# Tuning a nanobody against a NIPSNAP domain

The starting design is a nanobody (VHH) that sits against a NIPSNAP domain-containing protein from Burkholderiaceae. Its three CDR loops and part of its framework rest on a helical surface, and CDR3 also reaches a nearby strand. All structures and binding outcomes here come from computation, not from experiment.

Target sequence: MEHIFIELWKFKDSWKNAGVDVRTQYVENLLPALQGLLSAGIEIVAWGYNDPGMDRRADYDAFGVYRMPNRALFDEFQKAVAGSGWYDYFEHVNAGGTLVSPPDMLRQHIQLVMPGAAPGSGN

Starting nanobody: EVQLVESGGGLVQPGRSLTLSCAASGFTVSDAMMGWYRQAPGKQRELVAAIVDDAIYYADSVKGRFTISRDNAKNSIYLQMNSLRPEDTALYYCAALALIRGRIRRYWGQGTQVTVSS

Predicted starting complex, target first:
């Protein structure tokens, strides 16, 4: 089942102060892992910089959006990021999961059905 | 329309050199993550070299022998392959990861054959 994965990251001082040679070497070390994930079927929907003028802006510098073909790659991507040393250089948060149809999303909001709860009674 | 056209493959003796070329159209190579892959008979396709901006990667099996480069004026990338070995025999593919019309997509060439034998 397809999963959407959203990540936001912010430059730490460790990245800012590392120098061009260190940052270049780190990116070079990431390239084969990225190519492996793409070959396994991960789609990069978007990479971008977080607009500084957004209303209710998240306090992060950049974003990535991905389509994952299945749960295994959704989980493996998270492990790959953690294992790469990324969090030593970047503050990072994730969101994501499987998709919900528009009727189900709206019904669940109206009925206040929490994710993972059994079908419940609303008052 | 995006196209990647590889050239420069052939049959060569061990220890010789070849230069592979990949001409791109439909996007600018400096705006993409570009790479060379190879697939030997019975093996999975493997990343040989990649270039994005100033960052360059080489597989351990080719470090010191192969050099990837980019020529923005010709909208092309190259793979200089020196000290070729029989184990380098493979179909070599150019690949691009590029933002085109608001979409990030991966593109492949059709490949060029490199055969290294006596």
């Amino acid at each position: 089942m397809e999963h959407i994965f959203i990540e936001l990251w912010k430059f730490k001082d460790s990245w800012k102060n590392a120098g061009v040679d260190v940052r270049t070497q780190y990116v070079e070390n990431l390239l084969p892992a990225l190519q492996g994930l793409l070959s396994a079927g991960i789609e990069i929907v978007a990479w971008g910089y977080n607009d500084p003028g957004m209303d209710r802006r998240a306090d992060y510098d950049a974003f990535g959006v991905y389509r994952m073909p299945n749960r295994a790659l959704f989980d493996e991507f998270q492990k790959a990021v953690a294992g790469s040393g990324w969090y030593d250089y970047f503050e990072h948060v994730n969101a994501g999961g499987t998709l919900v149809s528009p009727p189900d999303m709206l019904r669940q909001h109206i009925q206040l059905v929490m994710p993972g709860a059994a079908p419940g009674s609303g008052n | 329309e995006v196209q990647l056209v590889e050239s420069g493959g052939g049959l060569v003796q061990p220890g010789r050199s070849l230069t592979l070329s990949c001409a791109a159209s439909g996007f600018t190579v400096s705006d993409a993550m570009m790479g060379w892959y190879r697939q030997a008979p019975g093996k999975q396709r493997e990343l040989v070299a990649a270039i994005v901006d100033d960052a360059i990667y080489y597989a351990d099996s080719v470090k010191g022998r192969f050099t990837i480069s980019r020529d923005n004026a010709k909208n092309s990338i190259y793979l200089q392959m020196n000290s070729l070995r029989p184990e380098d025999t493979a179909l070599y593919y150019c690949a691009a990861l590029a933002l085109i019309r608001g979409r990030i997509r991966r593109y492949w060439g059709q490949g060029t054959q490199v055969t290294v034998s006596s």

Numbering runs sequentially along each chain, without an antibody scheme. The binder's Met33, Val52 and Tyr57 gather around target Leu31, while framework residues Tyr37 and Leu47 meet target Gln35. Every mutation is made in the binder, on the best design so far, called the template.

## 1. Leucine 97 to serine

Leu97 in CDR3 rests against target Leu38. What happens with a small, polar serine there?

Result: Predicted affinity falls sharply, and no reliable pose emerges. Serine probably leaves the target's leucine without a hydrophobic partner.

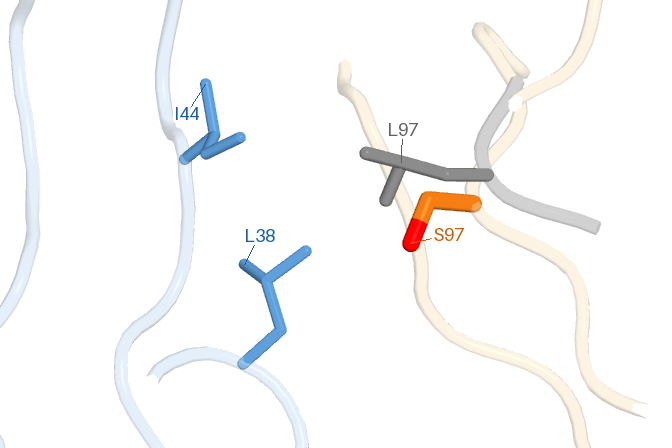
Leucine 97 to serine near target Leu38 and Ile44, with the old side chain gray, the new one orange and target residues blue. Each close-up shows one of several predicted models, with close polar atoms joined by dashes; some don't hold up in repeat predictions, and the text doesn't count them.

## 2. Arginine 106 to glutamine

Arg106 in CDR3 lies against target Leu38, hydrogen bonding to its backbone and to target Ser39. How does a shorter, neutral glutamine compare?

Result: The mutant ranks higher and becomes the template. Gln106 trades those contacts for a hydrogen bond to target Gln35. A neutral amide may be easier than a charge to accommodate beside this hydrophobic surface.

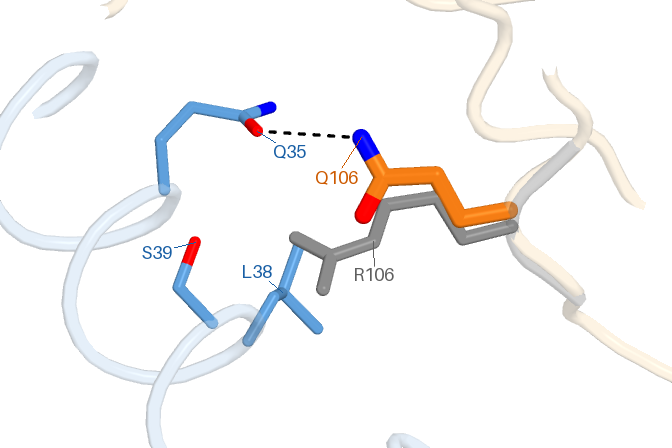
Arginine 106 to glutamine, with target Gln35, Leu38 and Ser39.

## 3. Isoleucine 104 to leucine

Ile104 in CDR3 covers Ile44 and Ala46 on the target's strand. What does its isomer leucine do?

Result: It comes out far behind in the prediction, with no dependable placement. The two are similarly greasy, so the position of the branch probably matters.

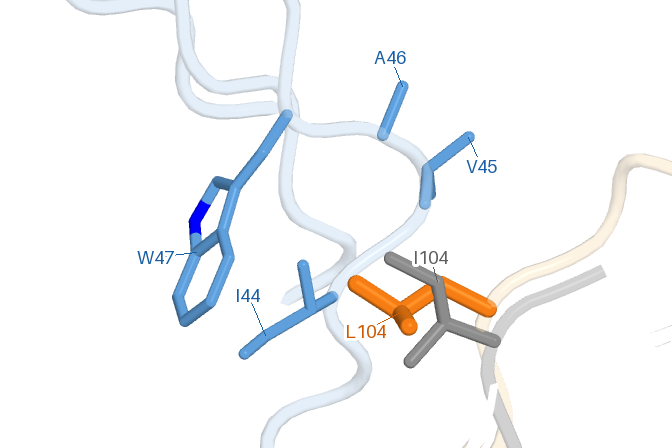
Isoleucine 104 to leucine, beside target Ile44 through Trp47.

## 4. Alanine 55 to arginine

Ala55 in CDR2 grazes target Thr24, Val27 and Glu28. How does a long, positive arginine fare?

Result: This mutant ranks far lower and cannot be placed with confidence. Although target Glu28 offers an opposite charge, there may be too little room against the helix.

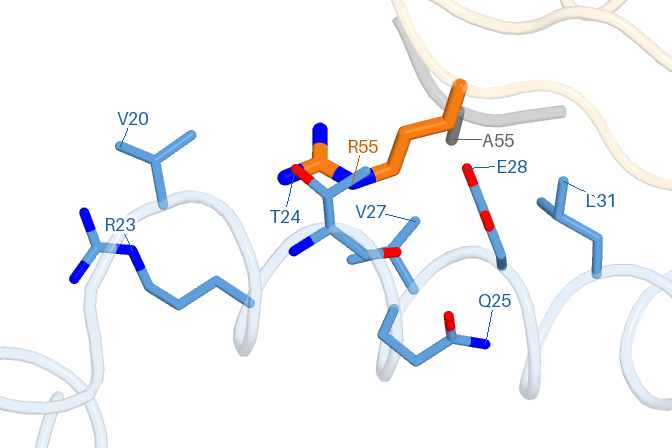
Alanine 55 to arginine, laid onto the earlier design's pose, near target Thr24, Val27 and Glu28.

## 5. Isoleucine 104 to threonine

Threonine branches like isoleucine but is smaller and carries a hydroxyl. What follows when it replaces Ile104 over target Ile44 and Ala46?

Result: Predicted affinity falls. Thr104 keeps target Ile44 but loses Ala46, suggesting that the shared branching preserves only part of the fit.

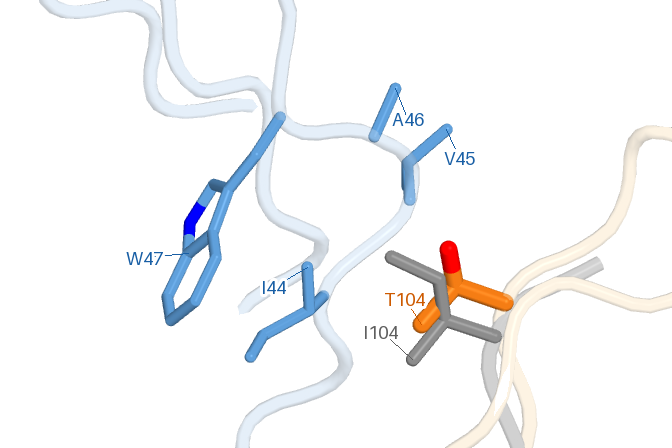
Isoleucine 104 to threonine, with target Ile44 and Ala46.

## 6. Isoleucine 56 to arginine

Ile56 in CDR2 hydrogen bonds through its backbone to target Glu28. Does arginine make a difference?

Result: The ranking is about level, and the template keeps Ile56. Arg56 makes the same backbone bond and adds no salt bridge, so the side chain seems to contribute little.

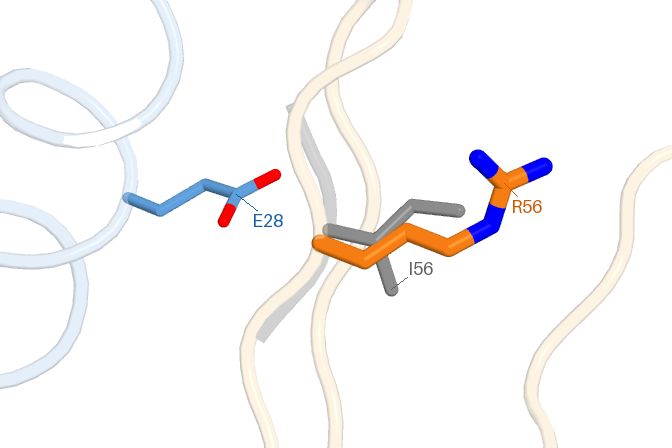
Isoleucine 56 to arginine, beside target Glu28.

## 7. Alanine 55 to serine

Ala55 lightly brushes target Thr24, Val27 and Glu28. What does adding a hydroxyl do?

Result: The mutant underperforms heavily in silico, yielding no trustworthy pose. The site may be too tight even for serine, or may shield the hydroxyl from water without offering it a partner.

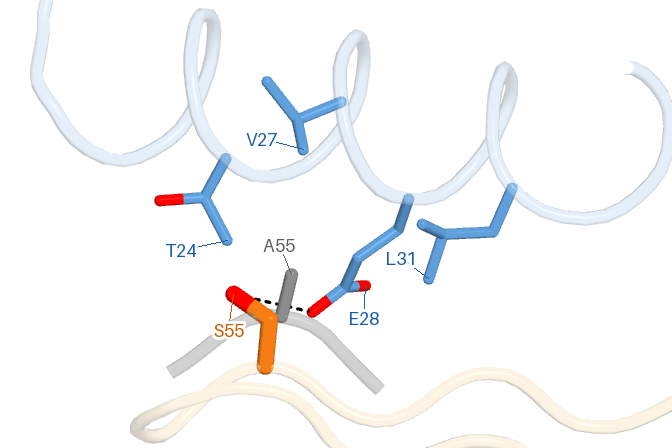
Alanine 55 to serine, with target Thr24, Val27, Glu28 and Leu31.

## 8. Valine 52 to aspartate

Val52 in CDR2 leans on target Leu31. How does a similarly sized acid compare?

Result: It ranks far lower, and the prediction settles on no clear complex. Burying a negative charge against leucine is the likely cost.

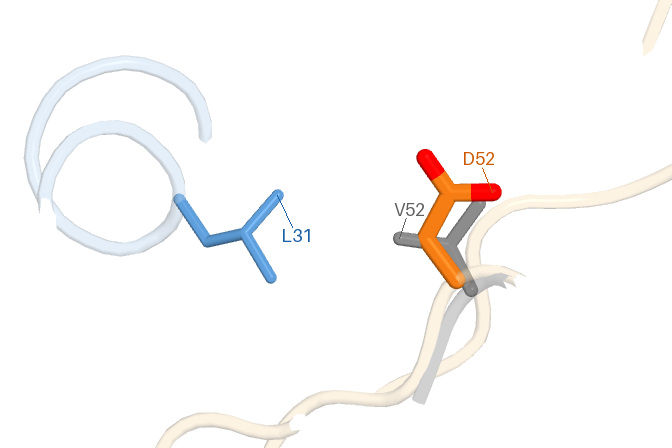
Valine 52 to aspartate, next to target Leu31.

## 9. Aspartate 54 to arginine

Asp54 in CDR2 only skims target Thr24 and Glu28. What comes of lengthening the side chain and reversing its charge?

Result: Predicted affinity rises sharply, and Arg54 joins Gln106 in the template. It lies along target Val20 and Thr24 and forms a salt bridge with target Asp21. Arginine's length and positive tip probably suit this acidic helical stretch, which may have repelled aspartate.

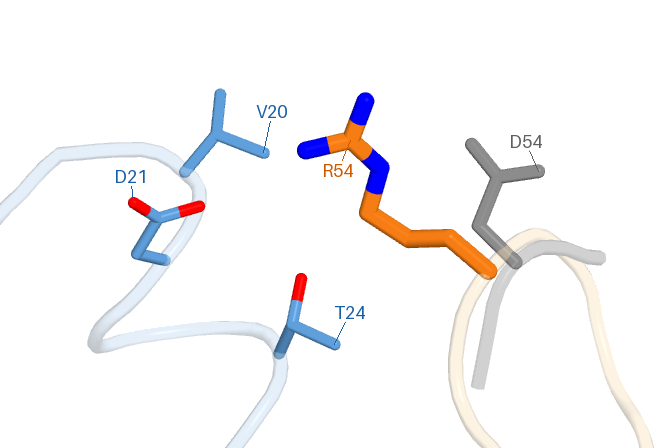
Aspartate 54 to arginine, with target Val20, Asp21 and Thr24.

## 10. Methionine 33 to phenylalanine, isoleucine 56 to tyrosine

Met33 in CDR1 now touches target Leu31, Leu34 and Gln35, while the backbone of binder Ile56 bonds to target Glu28. What if both become aromatic?

Result: The pair comes out far behind in the prediction. Phe33 keeps the leucines but loses target Gln35, and Tyr56 retains the backbone bond. A rigid ring may fit poorly at position 33, but neither mutation is tested alone.

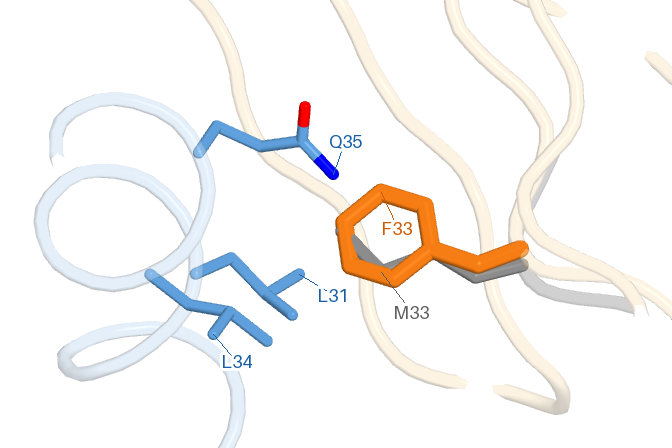
Methionine 33 to phenylalanine, with target Leu31, Leu34 and Gln35.

## 11. Isoleucine 104 to glutamine

Ile104 still sits on target Ile44 and Ala46. How does a flexible amide do in its place?

Result: Predicted affinity drops steeply, leaving the pose uncertain. Glutamine's polar end is probably a poor match for these nonpolar side chains.

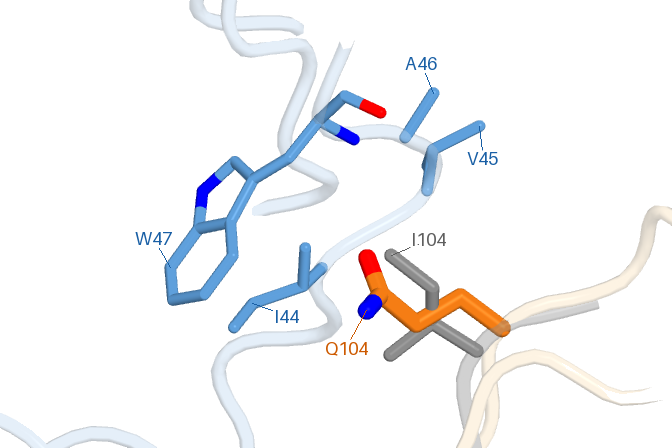
Isoleucine 104 to glutamine, near target Ile44 and Ala46.

## 12. Isoleucine 104 to tryptophan

Tryptophan offers target Ile44 and Ala46 a broader surface than Ile104 does. Which way does the ranking move?

Result: The mutant ranks far lower, with no convincing docked arrangement. As with leucine, hydrophobicity seems insufficient without a matching shape.

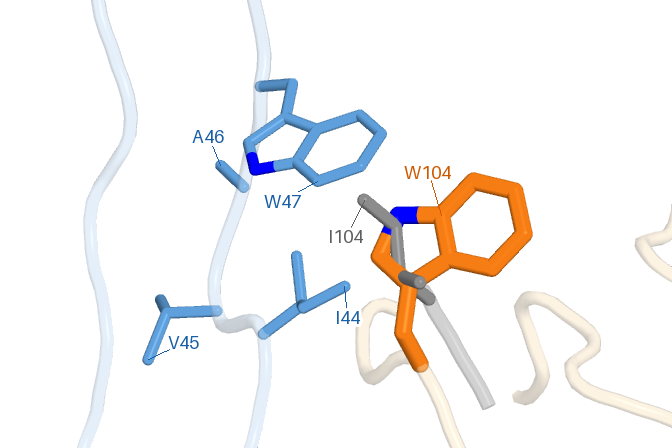
Isoleucine 104 to tryptophan, beside target Ile44 through Trp47.

## 13. Methionine 33 to isoleucine, tyrosine 57 to phenylalanine

Met33 contacts target Leu31, Leu34 and Gln35, and Tyr57 in CDR2 lies over target Leu31 and Pro32. What happens when the first shortens and the second sheds its hydroxyl?

Result: The mutant outperforms the template in silico, and both mutations carry forward. Ile33 only brushes target Leu31 and Leu34, Phe57 keeps the ring's contacts, and binder Leu97 gains contact with target Leu34. The hydrophobic cluster may settle more snugly, though neither mutation can be credited separately.

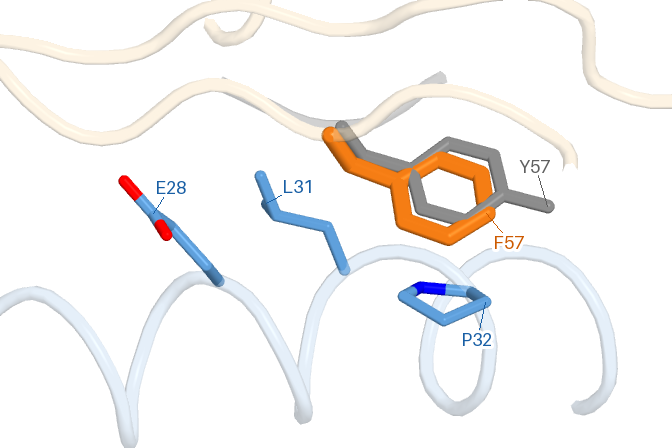
Tyrosine 57 to phenylalanine, with target Glu28, Leu31 and Pro32.

## 14. Leucine 97 to tyrosine

Leu97 now spans target Leu34 and Leu38. How does a larger, aromatic side chain compare?

Result: It underperforms by a wide margin in silico. Tyr97 keeps target Leu38 but exchanges Leu34 for Ile44, while binder Leu47 picks up target Pro32. The ring may be too long to nestle against the helix as leucine does.

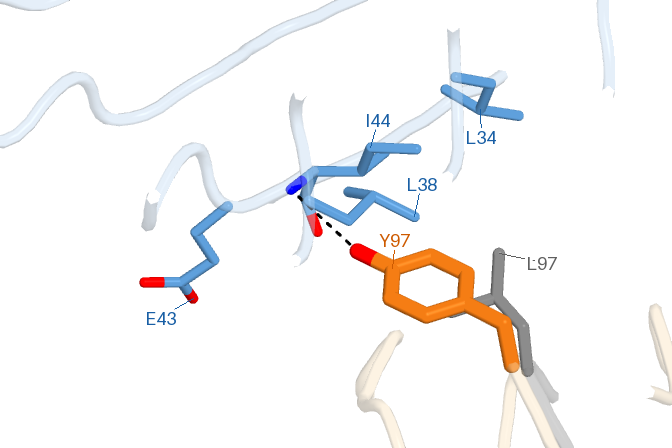
Leucine 97 to tyrosine, with target Leu34, Leu38 and Ile44.

## 15. Isoleucine 104 to threonine on the current template

Ile104 still meets target Ile44 and Ala46, but the binder has gained Arg54, Ile33 and Phe57 since mutant 5. Does threonine behave differently now?

Result: It again ranks lower. Thr104 holds only target Ile44, and binder Leu97 loses target Leu34. The gains elsewhere apparently do not replace good coverage of the strand.

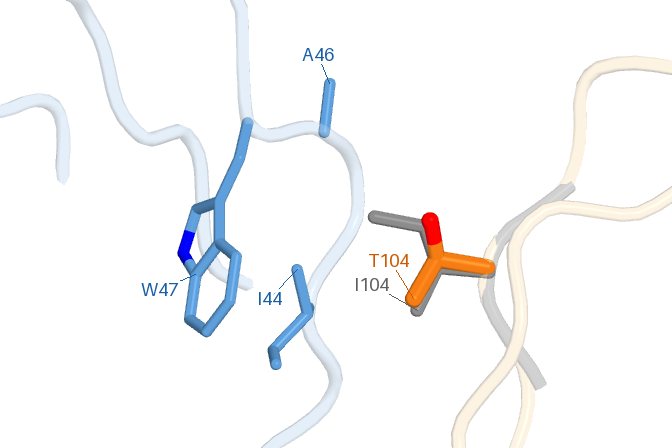
Isoleucine 104 to threonine, near target Ile44, Ala46 and Trp47.

## 16. Valine 52 to isoleucine, phenylalanine 57 to glutamate

Val52 and Phe57 both touch target Leu31, and the ring also meets target Pro32. What do extra bulk at one and a charge at the other bring?

Result: Predicted affinity falls a long way, and no pose is credible. Glutamate on a hydrophobic patch near target Glu28 is a plausible cause, but crowding by Ile52 cannot be excluded.

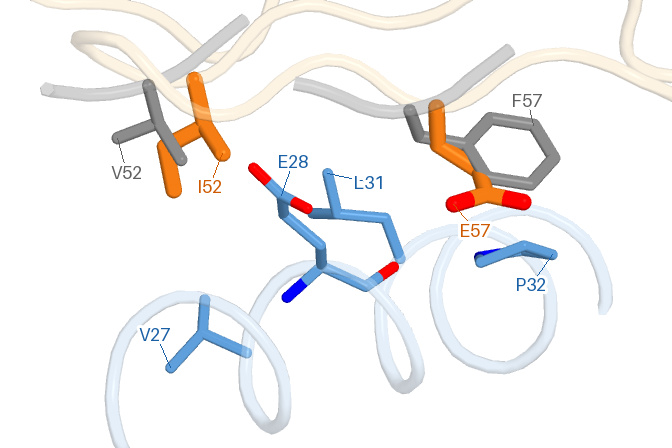
Phenylalanine 57 to glutamate and valine 52 to isoleucine, with target Glu28, Leu31 and Pro32.

## 17. Alanine 55 to serine, isoleucine 56 to threonine

Ala55 now presses against target Val27 and Glu28, and binder Ile56 keeps its backbone bond to that glutamate. How do neighbouring hydroxyls fare?

Result: The mutant finishes far behind in the prediction, without a reliable placement. Serine alone did similar damage on an earlier template, making it the likelier cause, while threonine's share is unknown.

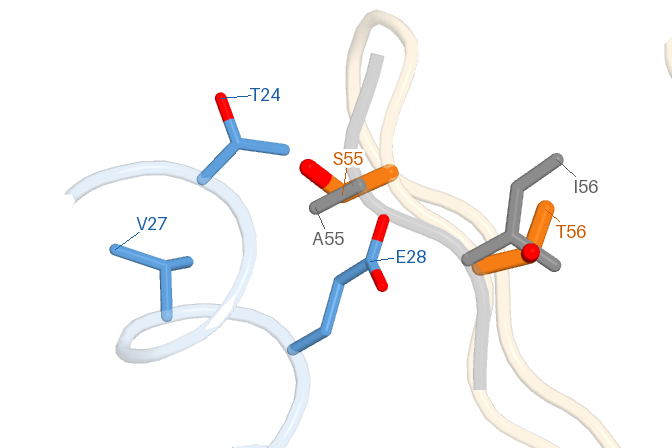
Alanine 55 to serine and isoleucine 56 to threonine, with target Thr24, Val27 and Glu28.

## What this target wants from a binder

The best design is mutant 13, which carries Ile33, Arg54, Phe57 and Gln106. It ranks far higher than the start, and its interface is predicted with confidence.

Final nanobody: EVQLVESGGGLVQPGRSLTLSCAASGFTVSDAIMGWYRQAPGKQRELVAAIVDRAIFYADSVKGRFTISRDNAKNSIYLQMNSLRPEDTALYYCAALALIRGRIRQYWGQGTQVTVSS

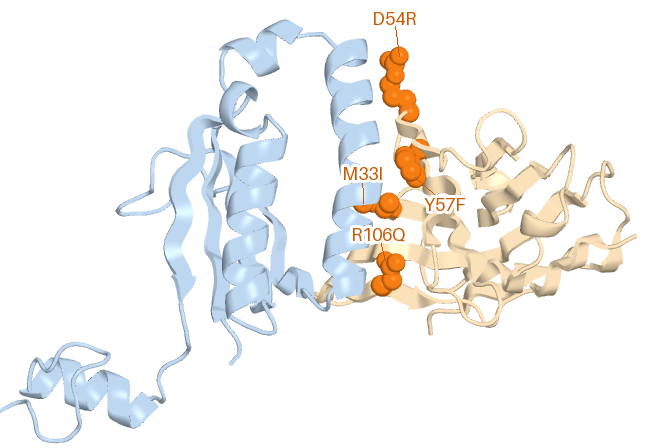
The whole final complex, with the target pale blue, the binder pale orange and side chains that differ from the start as orange spheres.

The predictions favor a closely fitted hydrophobic core. Binder Val52 and Phe57 cover target Leu31, binder Leu97 spans target Leu34 and Leu38, and binder Ile104 fits the strand at target Ile44 and Ala46. Every replacement tried at 97 or 104 ranks lower, whether polar or bulky, and even leucine cannot stand in for Ile104.

Around that core, they favor a long, positive side chain at 54 to reach target Asp21, and a small, nonpolar alanine at 55. Glutamine is preferred to arginine at 106, although its hydrogen bond is not among the final contacts, where the framework's Tyr37 and Leu47 rest on target Gln35. Position 56 works through its backbone and tolerates arginine, while Ile33 and Phe57 are supported only as a pair.

For higher predicted affinity, avoid acids against target Leu31, anything larger than alanine at 55, and large rings at 97, 104 and possibly 33.